# Minibinder substitutions against a PTS EIIB type-2 domain-containing protein

The target was a PTS EIIB type-2 domain-containing protein.

Target sequence: MKFACVCQSGLGTSFMVQMNIQSLLEESGVNIDNFELEHMDVGSATPDSADYFFVEATLVSALPNIPDGKIIPLSSIIDKEVAREGLYKVLDENNISHQ

Starting binder sequence: GLREYRRMHARYARAFMRRLRRELPDVSEREAELARRPLREFYRIWADGIREGEVPSLEEARAELEFFLDFLLNMVADKVRRR

Predicted structure:
């Protein structure tokens, strides 16, 4: 399962989201090897880029080609608990047990 | 060029490592060393963008670096609290 982290700037903010998601996967007790994480800017995101997109909430309208069911909006890109809520929603949707 | 951004990153990274040990005195050397990897990767993302013509002002670069370092400190603090 592949996750893409998408932010407005390509300079490093999407990398921060990726770091949060990586840390949360490690904490959740899932098999890390089943997940692939990547960060990208909005211009690089296509429907085939990933299974789910963790997206800065202000950028959702900039991704009209990506199905709504694949988009996980984040109201704060640096808040780990916001990222946790988004990640756990994805895990639950896919029947993946987690702590 | 890249020399000015590299020098700023190196200066802030050294200051960050001092801040990390000061604010998280219980941090292990291994945990502190693990923070170095994200610091290097953030610089690499910057350097790649600059080489491709995405040249921020030094003030913009400094602001983003300060933001990233605050984020990184919080991540390390969480790891220390959870052990």

Every structure and binding effect described here was predicted by computation, not measured.

1. The first design put glutamine in place of Glu41 and alanine in place of Phe67 in the starting binder, the initial baseline. Glu41, on helix 2, had rested against target Phe15, and Phe67, on helix 3, against target Met16 and Ile78. Once these substitutions were made, the predicted interaction with the target was undermined. No reliable bound arrangement emerged. Losing the ring probably removed hydrophobic cover, although the glutamine may have contributed.

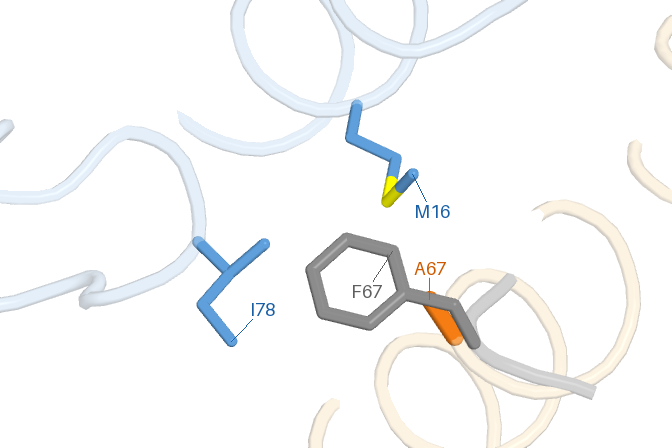
Alanine in place of Phe67 near target Met16 and Ile78, with the old side chain gray, the new one orange and target residues blue. Only one of the repeated predictions is pictured each time, with dashes for its possible hydrogen bonds; the text follows the consensus of the predictions, so the two can differ.

2. Tyrosine went in place of both Pro38 and Trp46 on helix 2. The proline had touched target Met19, while the tryptophan had only grazed target Leu11. Under these substitutions, the binder's computed affinity moved upward, and this design became the baseline. Tyr38 reached target Phe15 as well as Met19, and Tyr46 settled against Leu11. Either ring, or both, may have helped by covering more of this nonpolar surface.

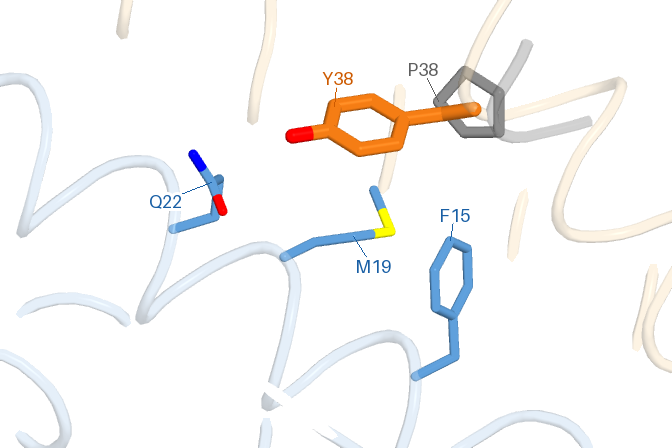
Tyrosine in place of Pro38, with target Phe15, Met19 and Gln22.

3. Asparagine was put in place of Ile45, a helix 2 residue lying against target Leu11, Phe15 and His39. Under this substitution, predicted affinity for the target went down. Asn45 formed a hydrogen bond to His39 but lost the contacts with Leu11 and Phe15, suggesting that the polar bond did not repay the lost hydrophobic packing.

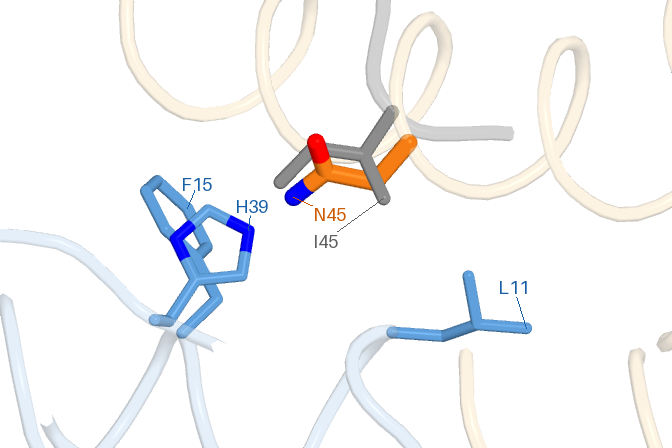
Asparagine in place of Ile45, with target Leu11, Phe15 and His39.

4. This design had leucine in place of both Ile45 and Lys79. Ile45 had contacted target Leu11, Phe15 and His39, and Lys79, on helix 3, had formed a salt bridge with target Glu26. Once both were replaced, the modelled interaction was weaker than the baseline's. Leu45 kept Phe15 and His39 but lost Leu11, and Leu79 merely brushed target Ser23. The altered branching at 45, the missing charge pair at 79, or both could have been responsible.

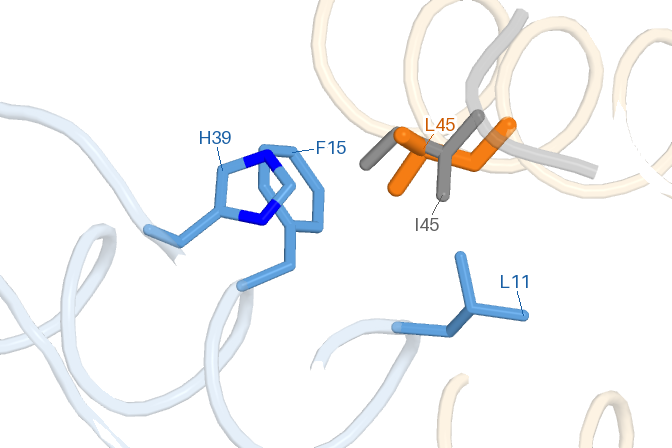
Leucine in place of Ile45, with target Leu11, Phe15 and His39.

5. Threonine went in place of Phe71, whose ring extended from helix 3 across target Met16, Met19, Asn20 and Ile78. Under this substitution, the binder's predicted affinity moved sharply downward. The binder could no longer be placed on the target with confidence. A small, polar side chain was probably unable to span the largely hydrophobic patch that the ring had covered.

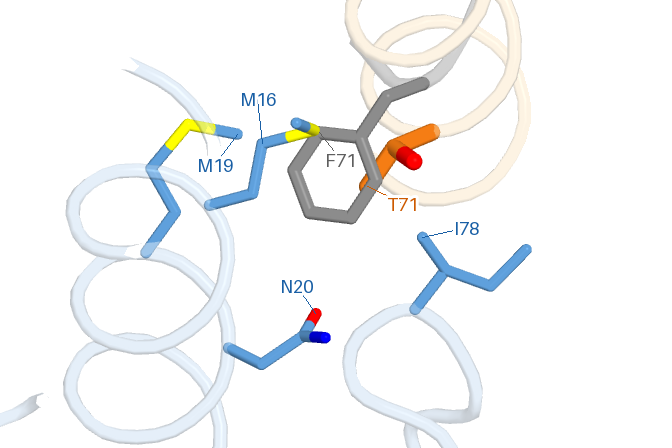
Threonine in place of Phe71, with target Met16, Met19, Asn20 and Ile78.

6. Leucine in place of Tyr38 was combined with threonine in place of Glu64. In the baseline, Tyr38 lay against target Phe15 and Met19, and Glu64, on helix 3, just reached target Gly12. Under this pair, computed affinity for the target went down steeply. The bound structure was too uncertain to yield contacts. Loss of the aromatic ring was a plausible cause, but could not be separated from loss of the glutamate.

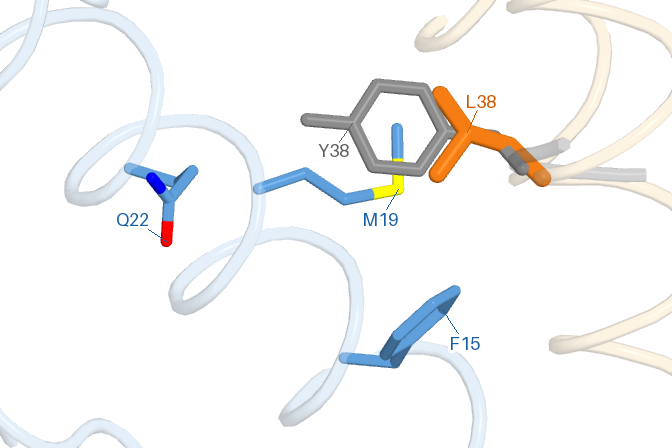
Leucine in place of Tyr38, with target Phe15, Met19 and Gln22.

7. The only substitution here was methionine in place of Tyr38, the ring adjoining target Phe15 and Met19. Once it was made, the predicted interaction with the target was undermined. Met38 retained Met19 but not Phe15, much like the starting proline. This suggested that a flexible nonpolar chain covered this surface less well than tyrosine's broad ring.

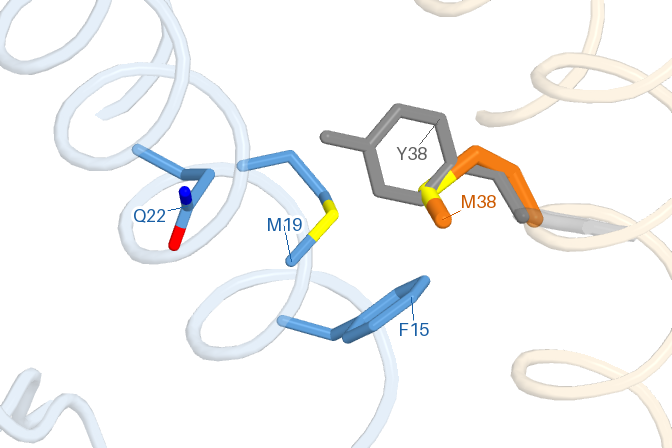
Methionine in place of Tyr38, with target Phe15, Met19 and Gln22.

8. This design carried tyrosine in place of Ile45 and lysine in place of Glu64. The isoleucine had sat among target Leu11, Phe15 and His39, while the glutamate had skimmed target Gly12. Under these substitutions, the binder's expected affinity moved far downward. No dependable complex was obtained. Tyrosine may have been too bulky for the site, or the charge reversal at 64 may have been unfavorable.

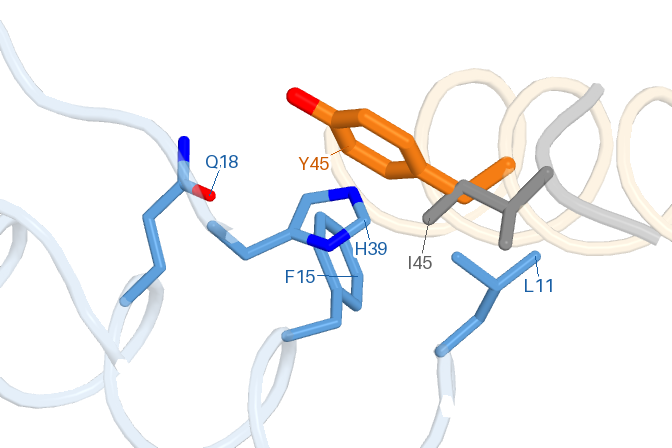
Tyrosine in place of Ile45, with target Leu11, Phe15, Gln18 and His39.

9. Phenylalanine went in place of Tyr46, which had leaned on target Leu11, and isoleucine in place of Glu64, which had lightly touched target Gly12. Under the two substitutions, predicted affinity for the target went down. Phe46 still met Leu11, and Ile64 made only glancing contact with that same residue. These small contact differences did not explain the result, though both substitutions removed a polar group.

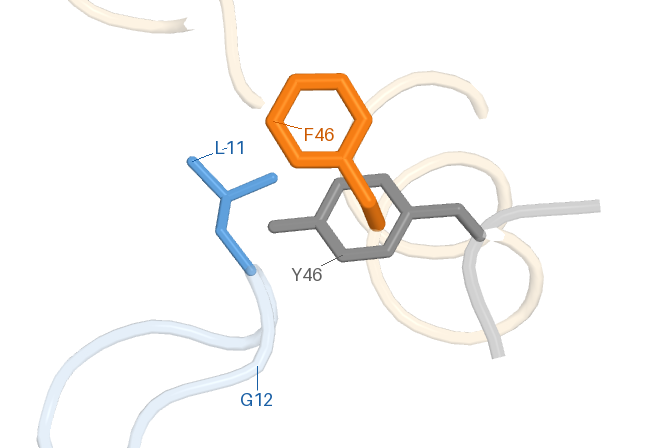
Phenylalanine in place of Tyr46, with target Leu11 and Gly12.

10. Isoleucine was put in place of Phe71, the ring covering target Met16, Met19, Asn20 and Ile78. Once this was done, the computed interaction was weakened. Ile71 kept all of those neighbors except Asn20. Elsewhere, binder Phe42, Tyr46 and Leu72 gained contacts with target Met16, Gly12 and Met19, respectively, and binder Arg82 no longer sat near the like-charged target Arg84. The loss was milder than with threonine, suggesting that hydrophobic character did part of the job and the ring's size or shape the rest.

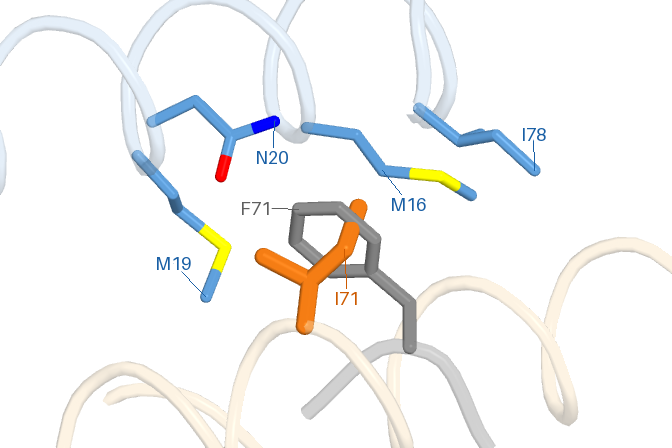
Isoleucine in place of Phe71, with target Met16, Met19, Asn20 and Ile78.

11. Helix 2 received isoleucine in place of Glu41 and methionine in place of Ile45. Both old residues had touched target Phe15, and Ile45 had also met target Leu11 and His39. Under these substitutions, the binder's modelled affinity moved downward. Each new side chain kept its predecessor's partners, so the contacts offered no explanation.

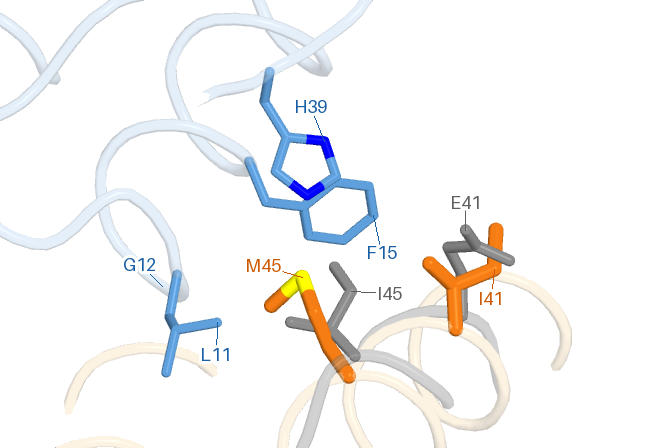
Methionine in place of Ile45 and isoleucine in place of Glu41, with target Leu11, Gly12, Phe15 and His39.

12. Phenylalanine in place of Tyr38 was paired with histidine in place of Arg82. Tyr38 had covered target Phe15 and Met19. Arg82, at the end of helix 3, had lain against target Glu27, close to the positive charges of target Lys80 and Arg84. Under this pair, predicted affinity for the target went down. Phe38 kept the tyrosine's partners, whereas His82 made no lasting contact. Losing the Glu27 contact or the tyrosine hydroxyl may have outweighed any relief from charge repulsion.

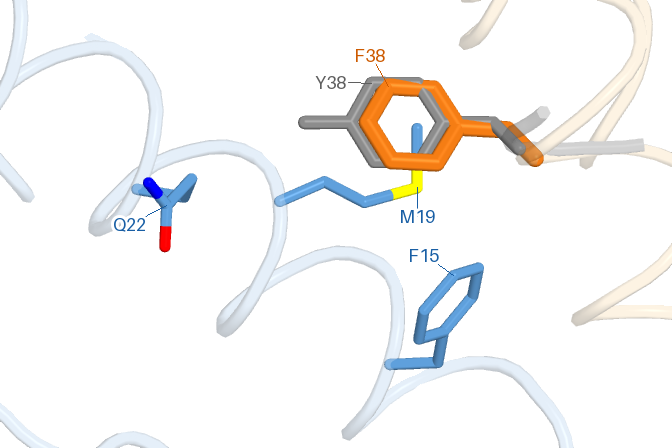
Phenylalanine in place of Tyr38, with target Phe15, Met19 and Gln22.

13. Helix 3 received aspartate in place of Glu64 and valine in place of Phe71. Glu64 had been in marginal contact with target Gly12, and Phe71 had spanned target Met16, Met19, Asn20 and Ile78. Once both substitutions were made, the predicted interaction was severely undermined. The binder's position on the target was left uncertain. The result fitted the other reductions in size at 71, although the shorter acid at 64 may have added to it.

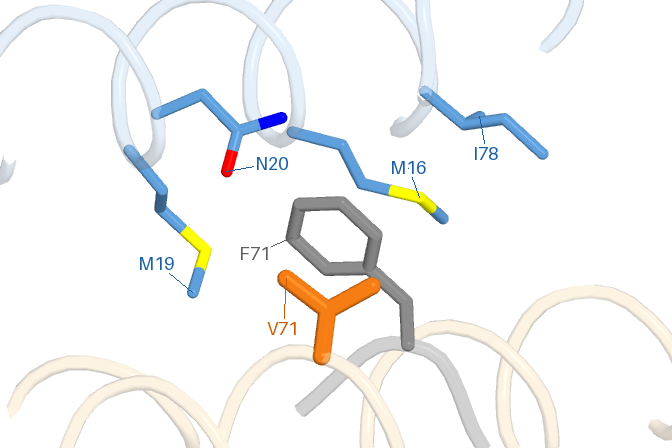
Valine in place of Phe71, with target Met16, Met19, Asn20 and Ile78.

14. Arginine went in place of Glu54, which sat in the loop between helices 2 and 3 and only brushed target Leu11. Under this substitution, the binder's predicted affinity moved upward, and Arg54 joined Tyr38 and Tyr46 in the baseline. The arginine formed a hydrogen bond to the backbone of target Ser9. Its length and its ability to donate hydrogen bonds probably let it engage a target loop that glutamate had scarcely used.

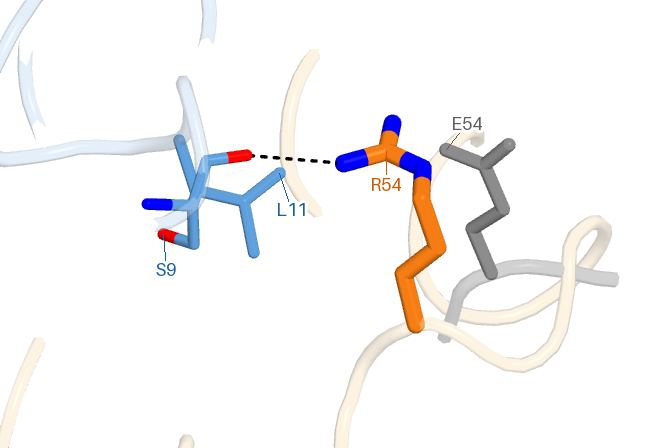
Arginine in place of Glu54, with target Ser9 and Leu11.

15. This design had leucine in place of Phe67 and phenylalanine in place of Met75, both on helix 3. Phe67 had contacted target Met16 and Ile78, and Met75 had contacted target Met19. Under these substitutions, computed affinity for the target went up, and both were carried into the baseline. Leu67 kept only Met16, while Phe75 lay against Met19 and target Ser23, and binder Lys79 gained a hydrogen bond to that serine. Wider coverage around Ser23 may have outweighed the lost contact at 67, but neither substitution was tested alone.

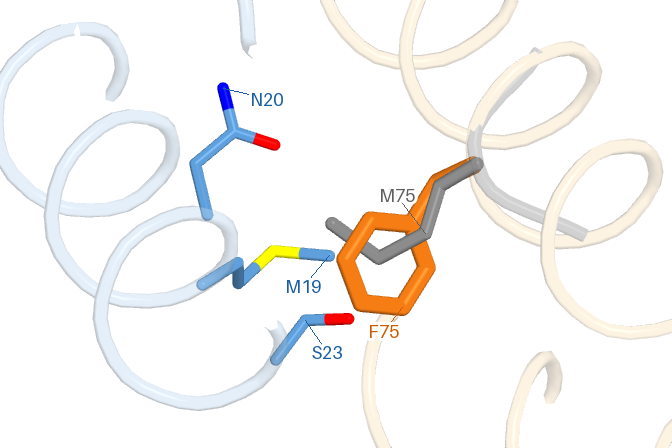
Phenylalanine in place of Met75, with target Met19, Asn20 and Ser23.

16. Glutamine in place of Phe42 was combined with threonine in place of Phe71. Phe42, on helix 2, had rested on target Gly12, and Phe71 on target Met16, Met19, Asn20 and Ile78. Once the two rings were replaced, the modelled interaction was greatly weakened. No trustworthy bound structure resulted. Threonine at 71 had caused a large predicted loss by itself in design 5, so the part played by Gln42 remained unclear.

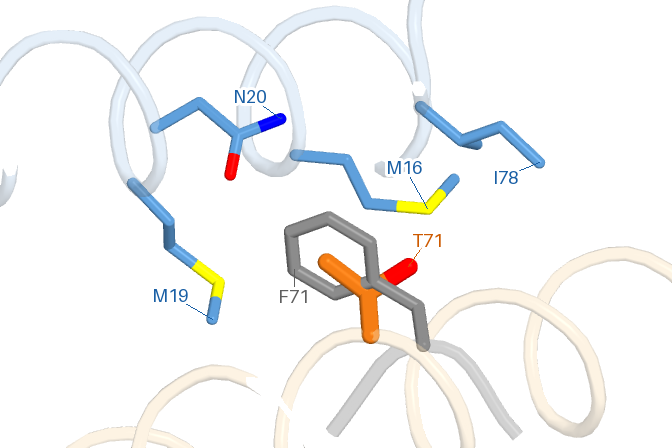
Threonine in place of Phe71, with target Met16, Met19, Asn20 and Ile78.

17. Threonine went in place of Ile45 and methionine in place of Leu72. Ile45 had met target Leu11, Phe15 and His39, while Leu72, on helix 3, had only grazed target Met19. Under these substitutions, the binder's predicted affinity moved downward. Thr45 retained only Leu11, although Met72 now lay against Met19 and binder Phe42 picked up target Phe15. Those gains apparently did not offset the smaller, more polar residue at 45, though the methionine's own effect was not isolated.

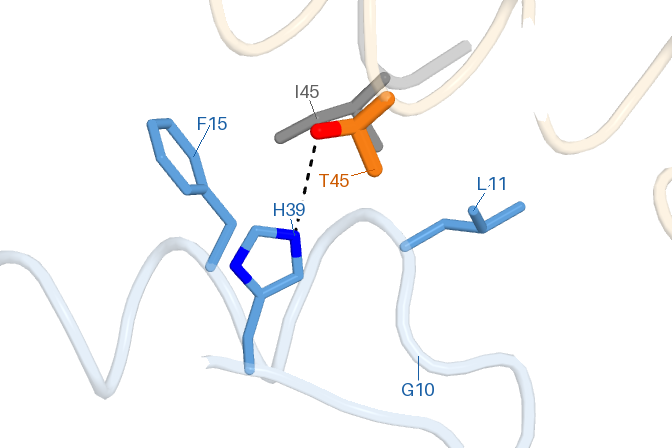
Threonine in place of Ile45, with target Gly10, Leu11, Phe15 and His39.

The best design overall was design 15, whose predicted binding was far better than that of the starting binder and whose interface was modelled with confidence. It carried tyrosine in place of both Pro38 and Trp46, arginine in place of Glu54, leucine in place of Phe67 and phenylalanine in place of Met75.

Final binder sequence: GLREYRRMHARYARAFMRRLRRELPDVSEREAELARRYLREFYRIYADGIREGRVPSLEEARAELELFLDFLLNFVADKVRRR

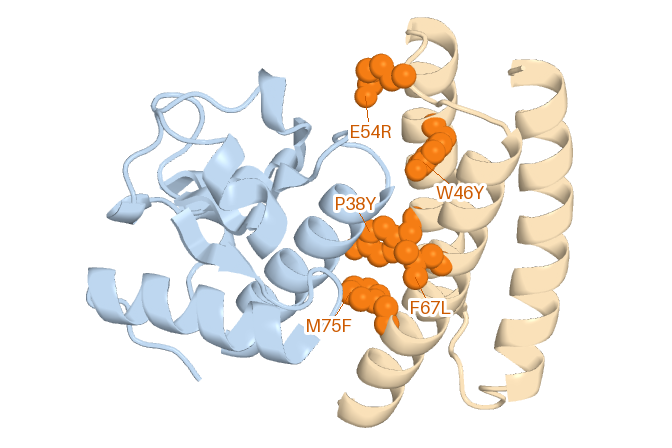
The whole final complex, with the target pale blue, the binder pale orange and the side chains that differ from the start as orange spheres.

The predictions favored a binder that covered the target's hydrophobic surface at Leu11, Phe15, Met16, Met19 and Ile78 with large, well-fitted side chains. Single substitutions gave the clearest support to phenylalanine at binder position 71, tyrosine at 38 and isoleucine at 45. Tyrosine at 46, leucine at 67 and phenylalanine at 75 were favored as members of paired substitutions. Binder Phe42 and Phe68 also lined the interface, but the former was never varied alone and the latter never varied at all.

Around that core, the predictions favored long polar side chains, most clearly arginine at 54 reaching the backbone of target Ser9. The best design also kept Glu64 hydrogen-bonded to target Thr13, Lys79 engaged with target Ser23 and Glu26, Arg82 paired with target Glu27, and Glu41 against target Phe15. Every design that replaced one of these retained residues fared worse, though always alongside another substitution. Above all, the predictions argued against shrinking the side chain at 71, giving up the tyrosine ring at 38, or putting a small polar residue at 45, even one that offered a new hydrogen bond.